The target is an acyl-CoA thioesterase from bacteria, possibly one domain of the full protein: MTQLVLPSHTNNHGTAFGGQIAAWCDISAAVSAQRFCRAPVVTASMDQLHFLRPVRQGMVVILRSQVNRSWTTSLEVGVRVEAEDPFSGATVHCCSAYLTFVALDAHGSPRRVPVVDLDNNELWMRRAKEAEWRRDSRLKMRELRLKEQRNP
The starting binder is a minibinder of 89 residues: HKKRLSPFPFLASDKSNDFDLGGFRATVEFAGPGTIYVAASPDSGGKAILELEVDDEGNISFRLELDPKNPKGRAAVLKLFYKFIDLFS

Predicted complex (target, then binder):
């Protein structure tokens, strides 16, 4: 996914809004998730959204999305965001994000998703392992929050 | 050991949310060192968790968690999350 940074995407200092970049991450990841599942998806979480570099008006934002892991009805998509100076061709890594989607059936209920084929690829296996760590961390934090609500 | 409101005066107080994203009710609390937890409920229904985390190096990261079983208000919560990012990034 490729986007030109327009004045409408920027604050008064010519720097792209972080929320605009996050919205592009969600769209890019949702397209990858829908193509993987051949089904509608909804965003369930967005994790580890780090803004490493400012993105200026006139730069070209390049978003690369990849499905890292699937579970029963959910999957994780990783997004890498780079900014390119279109005149020099120089690029910098601006942020990454990890999004979880739930696939939906025709009735809007969660449905099963395909299994990600890792094919003994060490990189894909590492990405899948890291996705599991992110999921475990989300579930543990939810559990801790529920305990605090019961015992204020 | 009582919850305290955020030192961020633009975040919601006890019952109201004054973000320019429409009618939200939010609870803000410190969840630990360098972590701000916001539980938000838009008027259209649904529930979400918005988090900001600052690591030991001062890097800021954002997290959003939506209820996958309750899709109501999802678009409004995403809009709130993007506005939340804009305030801190």
């Amino acid at each position: 996914m490729t986007q030109l940074v327009l004045p409408s995407h920027t604050n008064n200092h010519g720097t792209a809004f972080g929320g605009q970049i996050a919205a592009w991450c969600d769209i890019s990841a949702a397209v990858s998730a829908q193509r993987f599942c051949r089904a509608p998806v909804v965003t369930a979480s967005m994790d580890q959204l780090h803004f490493l570099r400012p993105v200026r008006q006139g730069m070209v934002v390049i978003l690369r999305s990849q499905v890292n892991r699937s579970w029963t009805t959910s999957l994780e998509v990783g997004v890498r965001v780079e900014a390119e100076d279109p005149f020099s061709g120089a690029t910098v890594h601006c942020c990454s994000a990890y999004l979880t989607f739930v696939a939906l059936d025709a009735h809007g209920s969660p449905r099963r998703v395909p299994v990600v084929d890792l094919d003994n690829n060490e990189l894909w296996m590492r990405r899948a392992k890291e996705a599991e760590w992110r999921r475990d961390s989300r579930l543990k934090m939810r559990e801790l929050r529920l305990k605090e609500q019961r015992n204020p | 050991h009582k919850k305290r409101l955020s030192p961020f005066p633009f975040l919601a107080s006890d019952k109201s949310n004054d973000f320019d994203l429409g009618g939200f009710r939010a609870t803000v609390e410190f969840a630990g060192p360098g972590t701000i937890y916001v539980a938000a409920s838009p008027d259209s229904g649904g529930k979400a968790i918005l988090e900001l985390e600052v690591d030991d190096e001062g890097n800021i990261s954002f997290r959003l968690e939506l209820d996958p079983k309750n899709p109501k208000g999802r678009a409004a919560v995403l809009k709130l999350f993007y506005k939340f990012i804009d305030l801190f990034s």

Thioesterases of this kind split acyl-CoA into a free fatty acid and coenzyme A. Every structure and every outcome described here is a model's prediction; none has been measured in an experiment.

The site on the target combines a strand (V42 to D47), the loop after it (Q48 to L52), a helix start with small residues (G18, G19, A22, A23, and D26 further along), and a positively charged helix carrying R138, R142 and R145. The binder meets it mainly with strand 5 and helix 1. In strand 5, the backbones of F62, L64 and L66 hydrogen-bond with those of the target's L49, M46 and A44, while E65 forms a salt bridge with R145. In helix 1, Y82 and I85 rest on the small helix residues, and D86 hydrogen-bonds to the backbone of G18 and G19. Y37 and I49, on strands 3 and 4, lie against R145.

The first candidate carries L64S + L66W + D86E. What this combination does, basically, is reduce predicted binding. In the parent sequence, L64 pairs with M46, L66 pairs with A44 and also covers T43, and D86 touches F17 as well as the G18 and G19 backbone. The model settles on no reliable placement for the variant, so its new contacts cannot be read. One possible reason is that tryptophan is much bulkier than the leucine it replaces beside T43 and A44. The parent sequence is unchanged.

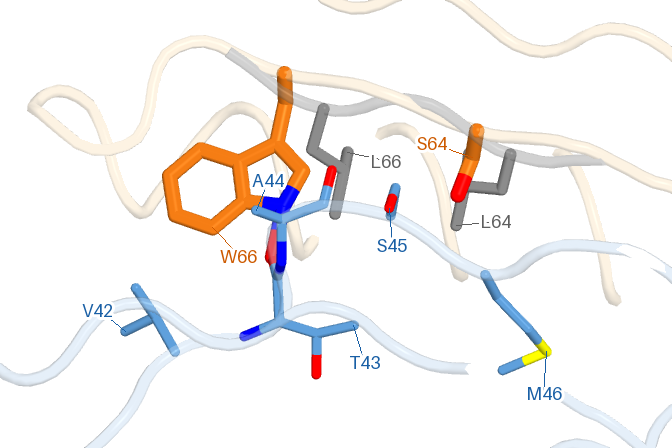
Close-up of L64S and L66W near target residues V42, T43, A44, S45 and M46, with old side chains in gray, new ones in orange and the target in blue. The close-ups each come from a single predicted structure, whose polar contacts are dashed; some don't hold up in repeat predictions, and the text doesn't count them.

The next candidate is Y37N + S61G + R74Q + F81W. Model output for this set: impaired binding to the target. Before the change, Y37 lies against R145, S61 against H50, and, on helix 1, R74 against V42 and F81 against M46. Again the predicted placement is too uncertain to show what replaces these contacts. Glycine has no side chain to offer H50, which may contribute, but the four mutations cannot be separated. None is kept.

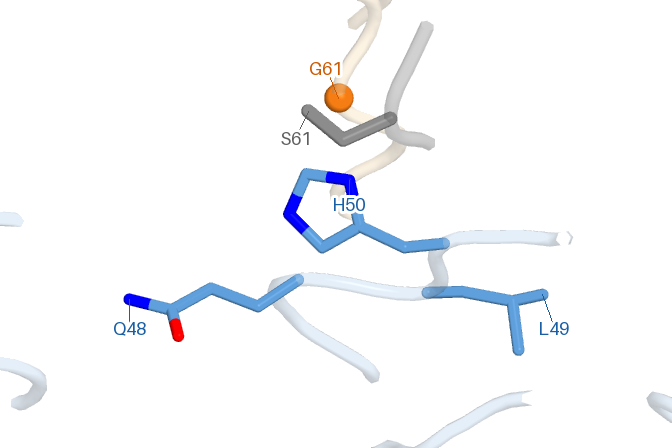
Close-up of S61G near target residues Q48, L49 and H50, with the variant laid onto the earlier design's pose.

Now consider Y37H + I60V + L78F + Y82R. With these in place, the binder appears to match the parent sequence in predicted binding. H37 keeps only a marginal contact with R145, V60 gains a backbone hydrogen bond with F51, and F78 reaches D26 and M46, where L78 had only grazed D26. At 82, tyrosine's contacts with A22 and A23 give way to arginine's hydrogen bonds to Q20 and the G19 backbone. Elsewhere F81 loses M46. Polar gains may simply offset lost nonpolar contact. The parent sequence stays as it was.

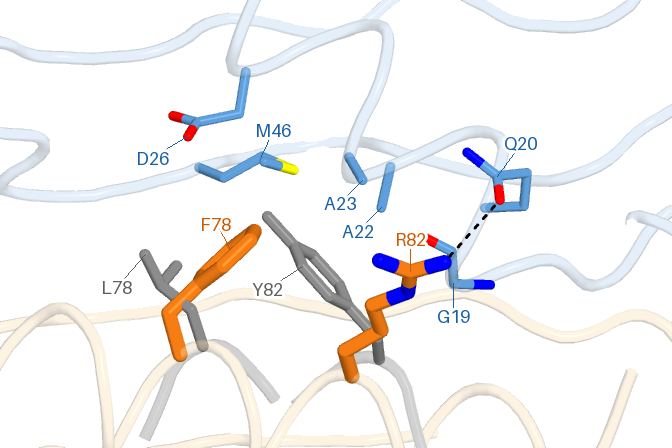
Close-up of L78F and Y82R near target residues G19, Q20, A22, A23, D26 and M46.

The following candidate combines N59H + L66I + L78K. With these mutations, the overall complex seems more tightly bound, according to the prediction. N59, on strand 5, had no steady partner; H59 now lies against H50 and L52. I66 keeps the backbone hydrogen bond with A44 but loses side-chain contact with T43 and A44. On helix 1, K78 forms a salt bridge with D26. That pairing of opposite charges is a plausible contributor, though no variant isolates it. All three mutations are carried forward into the new parent sequence.

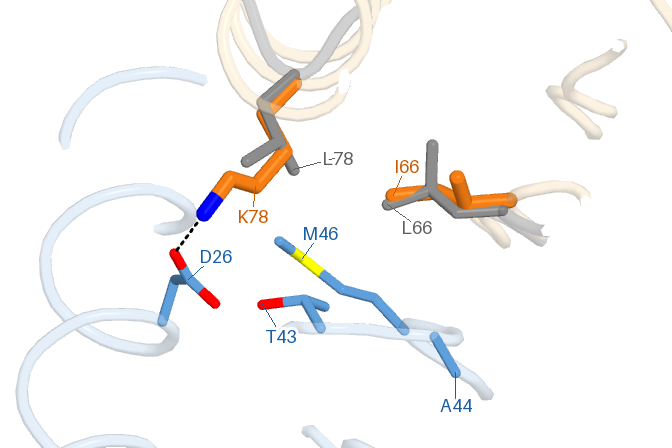
Close-up of L66I and L78K near target residues D26, T43, A44 and M46.

To this parent the next candidate adds D20R + S61T + Y82F. What the trio does, basically, is leave predicted binding as it was. Residue 20, on strand 1, touches nothing on the target before or after. T61 keeps serine's hydrogen bond to H50 and adds contact with Q48. F82 still covers G19, A22 and A23 but loses M46. Phenylalanine lacks only tyrosine's hydroxyl, which may be why so much of the contact survives. The parent sequence does not change.

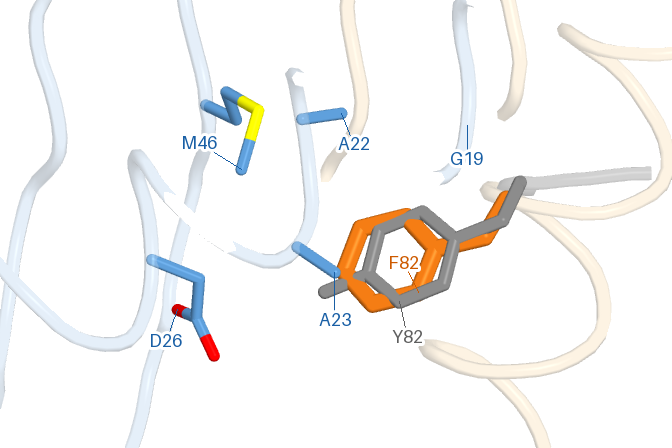
Close-up of Y82F near target residues G19, A22, A23, D26 and M46.

Next comes Y37F + I49F + S61P + L64I. Model output for this set: severely impaired binding to the target. In the parent, Y37 and I49 both lie against R145, S61 hydrogen-bonds to H50, and L64 pairs with M46 through the backbone while its side chain covers the same residue. The variant has no dependable predicted placement. Proline lacks the hydroxyl that serine offers H50, a likely but unproven part of the loss. All four are dropped.

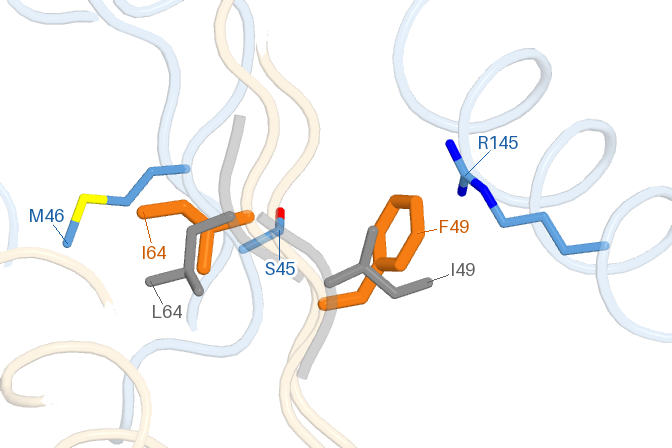
Close-up of I49F and L64I near target residues S45, M46 and R145, with the variant laid onto the earlier design's pose.

Another candidate carries K47E + Y82F + S89V. With these in place, the binder appears to outbind the parent sequence, again as a prediction. E47, in a loop, makes only slight contact with Q149, much as lysine did. F82 this time keeps all of tyrosine's contacts, M46 included. At the end of the chain, S89 had merely grazed G18; V89 forms a backbone hydrogen bond with G18 and covers both G18 and F51. Valine's larger nonpolar side chain suits F51 and may help. These three mutations join the parent sequence.

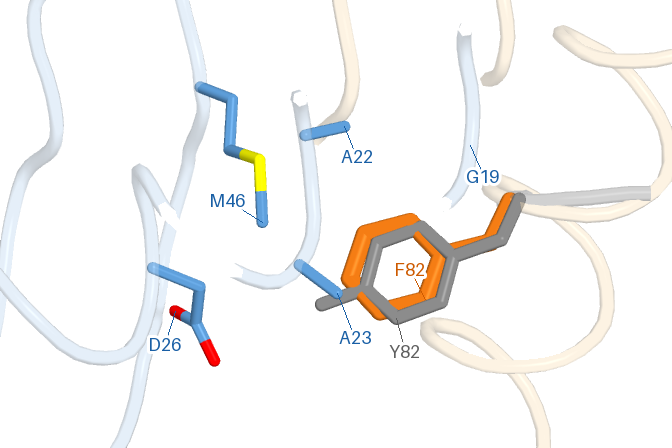
Close-up of Y82F, here alongside K47E and S89V, near target residues G19, A22, A23, D26 and M46.

The candidate after that is Y37R + I85V. With this pair, the overall complex seems more tightly bound in the model. R37 touches R145 less than tyrosine did, and the two share a positive charge, so that contact offers no obvious benefit. V85, on helix 1, keeps isoleucine's contacts with G18, G19 and F51 despite being smaller. Elsewhere, F62 gains A22 and M46 and D55 gains a hydrogen bond to H50, while F81 loses M46 and L49. The contacts do not settle which mutation matters. Both are carried forward.

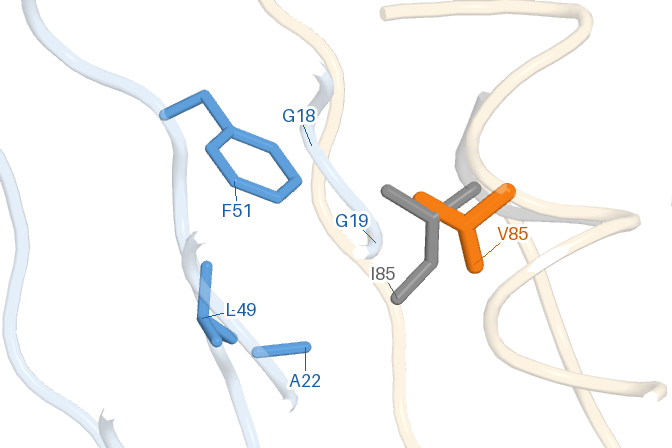
Close-up of I85V near target residues G18, G19, A22, L49 and F51.

F62Y + L64P + E65G + V89A comes next. What this set does, basically, is reduce predicted binding by a wide margin. It alters three neighbors on strand 5 and the chain end: F62, which lies among A22, M46, L49 and F51; L64, paired with M46; E65, in salt bridges with R142 and R145; and V89, on G18 and F51. The variant's placement is too uncertain to read. Glycine removes the negative charge facing two arginines, one probable cost among several. The parent sequence remains in force.

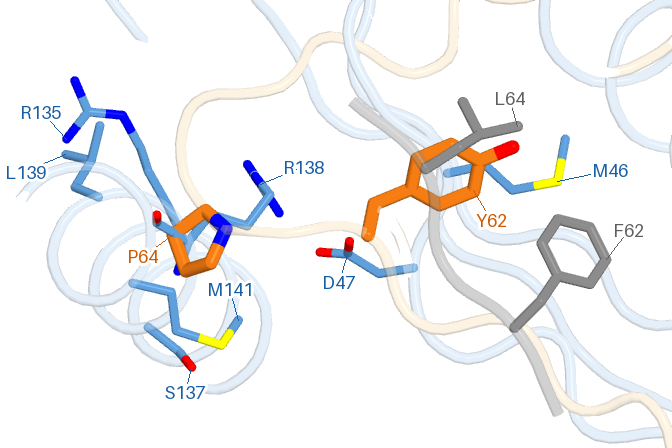
Close-up of F62Y and L64P near target residues M46, D47, R135, S137, R138, L139 and M141, with the variant laid onto the earlier design's pose.

The next candidate has G32S + E51Y + S61T. Model output for this set: impaired binding to the target. Residue 32, on strand 2, is away from the target either way. Y51, on strand 4, gains a hydrogen bond to R145, and T61 gains one to H50 along with contact to Q48. R37 also forms a salt bridge with the target's E148. Against this, E47 loses its hydrogen bond to Q149, D55 loses H50, and F62 loses A22. Those losses may outweigh the gains. Nothing is kept.

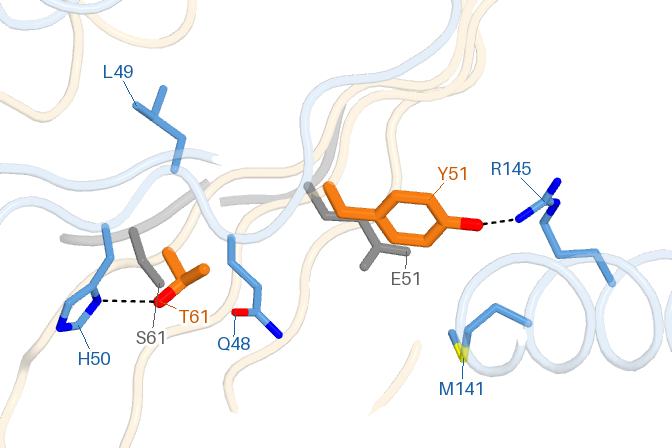
Close-up of E51Y and S61T near target residues Q48, L49, H50, M141 and R145.

Then there is E47M + L64I + R74V + V89L. With these in place, the binder appears to underperform the parent sequence, by the model's estimate. M47 loses E47's hydrogen bond to Q149, as expected of a side chain without glutamate's charged, polar end. I64 keeps the backbone pairing with M46 but not the side-chain contact with S45 and M46. V74 stays on V42 and adds T43. L89 still covers G18 and F51 but gives up the backbone hydrogen bond with G18. The parent sequence stands.

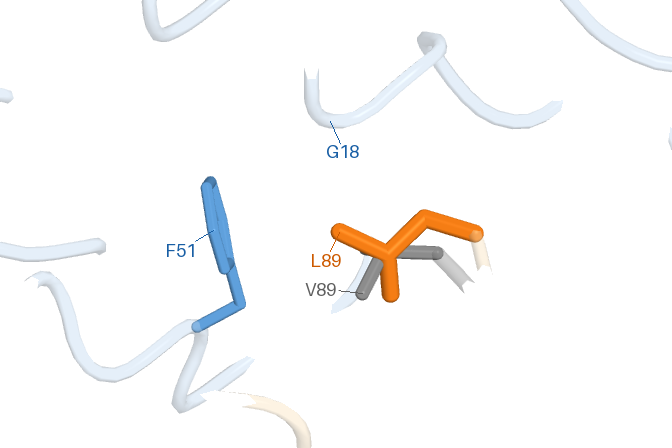
Close-up of V89L near target residues G18 and F51.

A smaller change follows, I60F + S61T. With this pair, the overall complex seems just as tightly bound in the prediction. F60, on strand 5, keeps the backbone hydrogen bond with F51 that isoleucine made. T61 again hydrogen-bonds to H50 and touches Q48, but D55 loses its own hydrogen bond to H50. One polar contact may be standing in for another. The pair is not adopted.

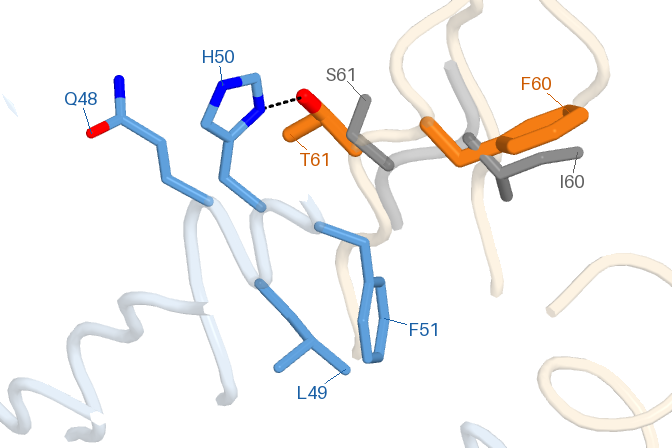
Close-up of I60F and S61T near target residues Q48, L49, H50 and F51.

The next candidate is E51Y + S61T. What the pair does, basically, is reduce predicted binding. Y51 now lies against M141, T61 makes its usual contacts with Q48 and H50, and R37 pairs with E148. Once more E47 loses Q149, D55 loses H50 and F62 loses A22. The same two mutations fell short alongside G32S, so G32S is not needed for the predicted drop; the repeated loss of these contacts is the likelier link. The parent sequence is retained.

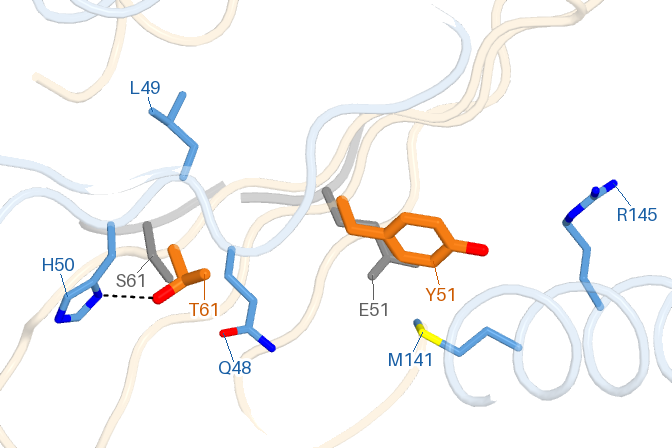
Close-up of E51Y and S61T near target residues Q48, L49, H50, M141 and R145.

I60T + S61T + L64M + R74K is tested next. Model output for this set: impaired binding to the target. The mutated positions mostly hold their places: T60 keeps the F51 backbone bond and adds side-chain contact, T61 meets Q48 and H50, M64 still pairs with and covers M46 but leaves S45, and K74 stays on V42. E47 and D55 lose their hydrogen bonds to Q149 and H50. These contacts do not clearly explain the result. None of the four is carried forward.

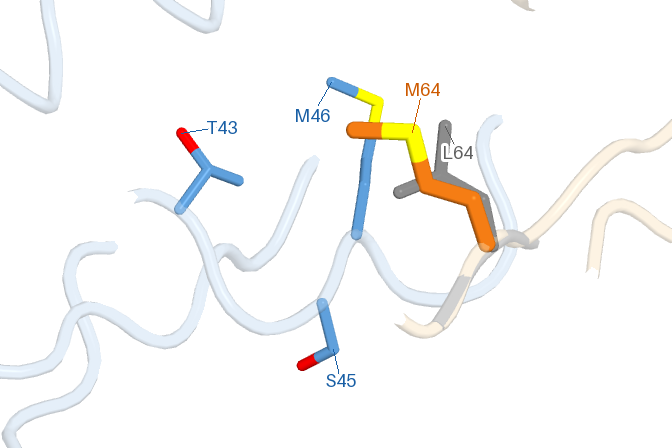
Close-up of L64M near target residues T43, S45 and M46.

S61T and L64M return with new partners in S61T + R63N + L64M + D86S. With these in place, the binder appears to outbind the parent sequence in the model. T61 touches Q48 and H50, and M64 again keeps M46 but not S45. R63 had rested on M141; N63 instead hydrogen-bonds to the backbone of Q48. S86 retains the contact with F17 and the hydrogen bond to the G19 backbone. Replacing R63 also removes a positive charge from a region rich in target arginines, which may help. All four mutations enter the parent sequence.

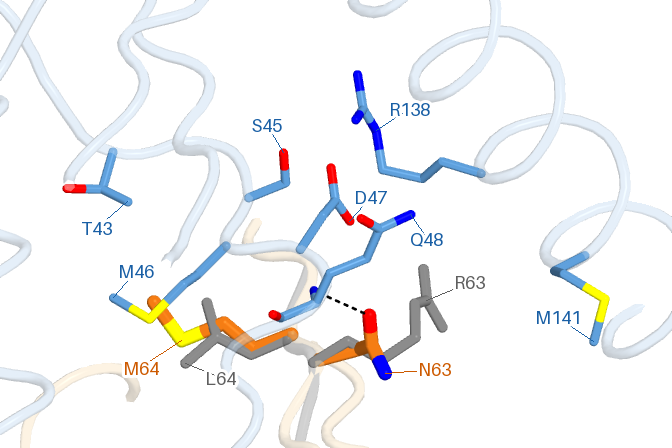
Close-up of R63N and L64M near target residues T43, S45, M46, D47, Q48, R138 and M141.

To that parent, the next candidate adds N17I + I49V + E51Y + I60F. With these mutations, the overall complex seems more tightly bound, as predicted. I17, on strand 1, touches no target residue. V49 keeps isoleucine's contact with R145, Y51 comes only marginally close to R145, and F60 keeps the backbone bond with F51 but loses side-chain contact there. T61 gains a hydrogen bond to H50 and V85 regains G18, while E65 loses its salt bridge with R145. The contacts leave the improvement largely unexplained. All four are carried forward.

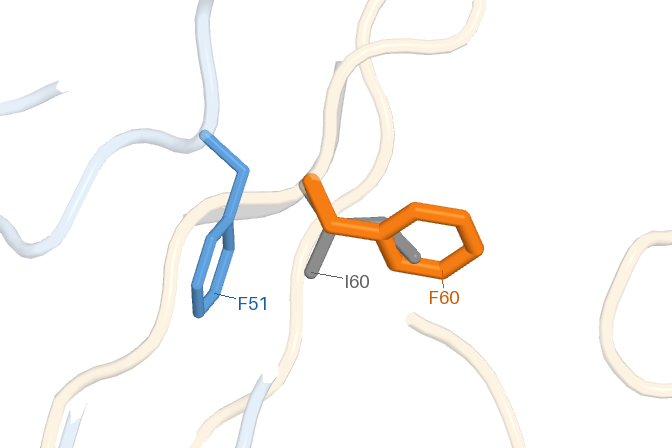
Close-up of I60F near target residue F51.

The next candidate carries K3E + P9R + P42D + P68A. What this set does, basically, is reduce predicted binding. Residues 3, 9 and 42 lie in loops away from the target before and after. P68, in the loop following strand 5, covers A44 and V102, and A68 touches neither. Alanine's smaller side chain offers less nonpolar surface, a reasonable partial explanation. E47 also loses its salt bridge with R145, and K78 its hydrogen bond to T43. The parent sequence is kept.

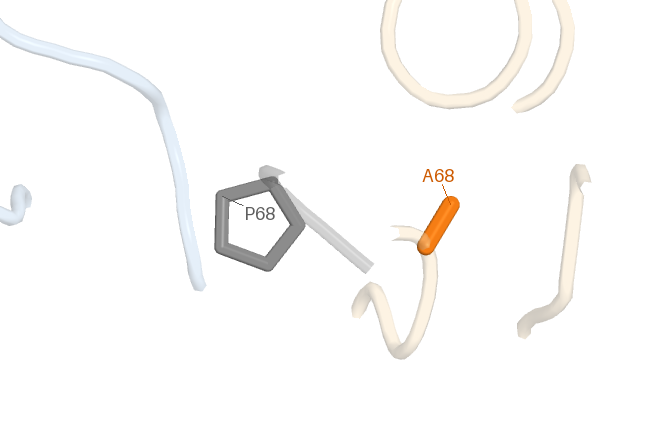
Close-up of P68A with the old binder laid onto the new pose, where no target residue is close enough to be drawn.

Last is I66D + P68H + F82L. Model output for this set: severely impaired binding to the target. I66 had covered T43 and A44 and paired with the A44 backbone; D66 has no steady contact at all. H68 leaves A44 and V102 for P110. L82 holds only A22 and A23, losing G19, D26 and M46. The whole binder shifts, and R37 and E47 let go of R145. A charged aspartate is a poor substitute for isoleucine's nonpolar contact, probably one part of the loss. The parent sequence is unchanged.

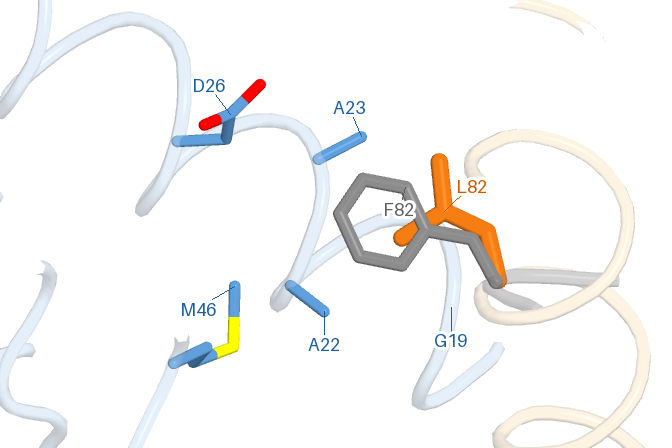
Close-up of F82L near target residues G19, A22, A23, D26 and M46.

The best design is therefore the parent sequence completed by N17I + I49V + E51Y + I60F, and it is predicted to bind far better than the starting binder: HKKRLSPFPFLASDKSIDFDLGGFRATVEFAGPGTIRVAASPDSGGEAVLYLEVDDEGHFTFNMEIDPKNPKGRAAVKKLFFKFVSLFV

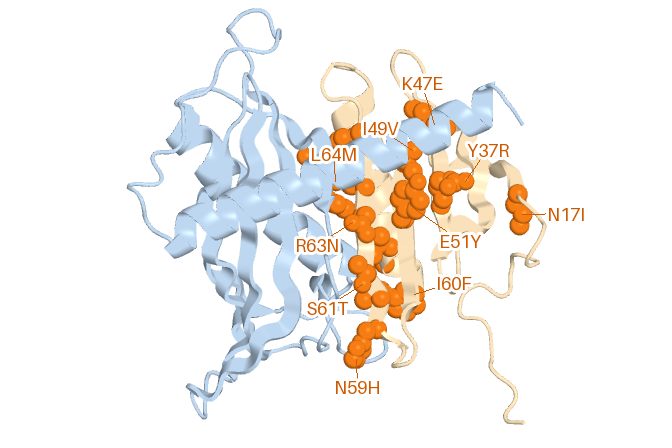
The whole final complex, with the target in pale blue, the binder in pale orange and the side chains that differ from the start shown as orange spheres.

What this target wants, as far as the predictions go, is first an intact strand 5. Positions 62, 64 and 66 pair with L49, M46 and A44, and the models favor nonpolar side chains there: phenylalanine at 62, leucine or methionine at 64, leucine or isoleucine at 66. Serine, proline and isoleucine at 64, and tryptophan and aspartate at 66, appear only in losing sets. Methionine at 64 appears in one losing set and one winning set, so its company matters. Threonine at 61 has an equally mixed record, but it regularly meets Q48 and H50; glycine and proline there appear only in losing sets. Proline at 68 is worth keeping for its cover over A44 and V102.

Helix 1 needs an aromatic residue at 82, where phenylalanine meets the small helix residues and M46, and a lysine at 78 to face D26. A small nonpolar residue suits 85, and serine at 86 can still reach the G19 backbone. At 89, valine is favored over the alanine and leucine tried, though never in isolation.

Near the target's arginines, glutamate at 47 and 65 supplies matching negative charge. Arginine at 37 and tyrosine at 51 belong to the best design, but their contacts do not show why, and tyrosine at 51 also appears in two losing sets. The predictions advise against breaking strand 5 with proline, placing a charge against T43 and A44, or trimming the side chains that cover the target's nonpolar surface. Because nearly every lesson comes from mutations made together, each is best treated as a lead to test one change at a time.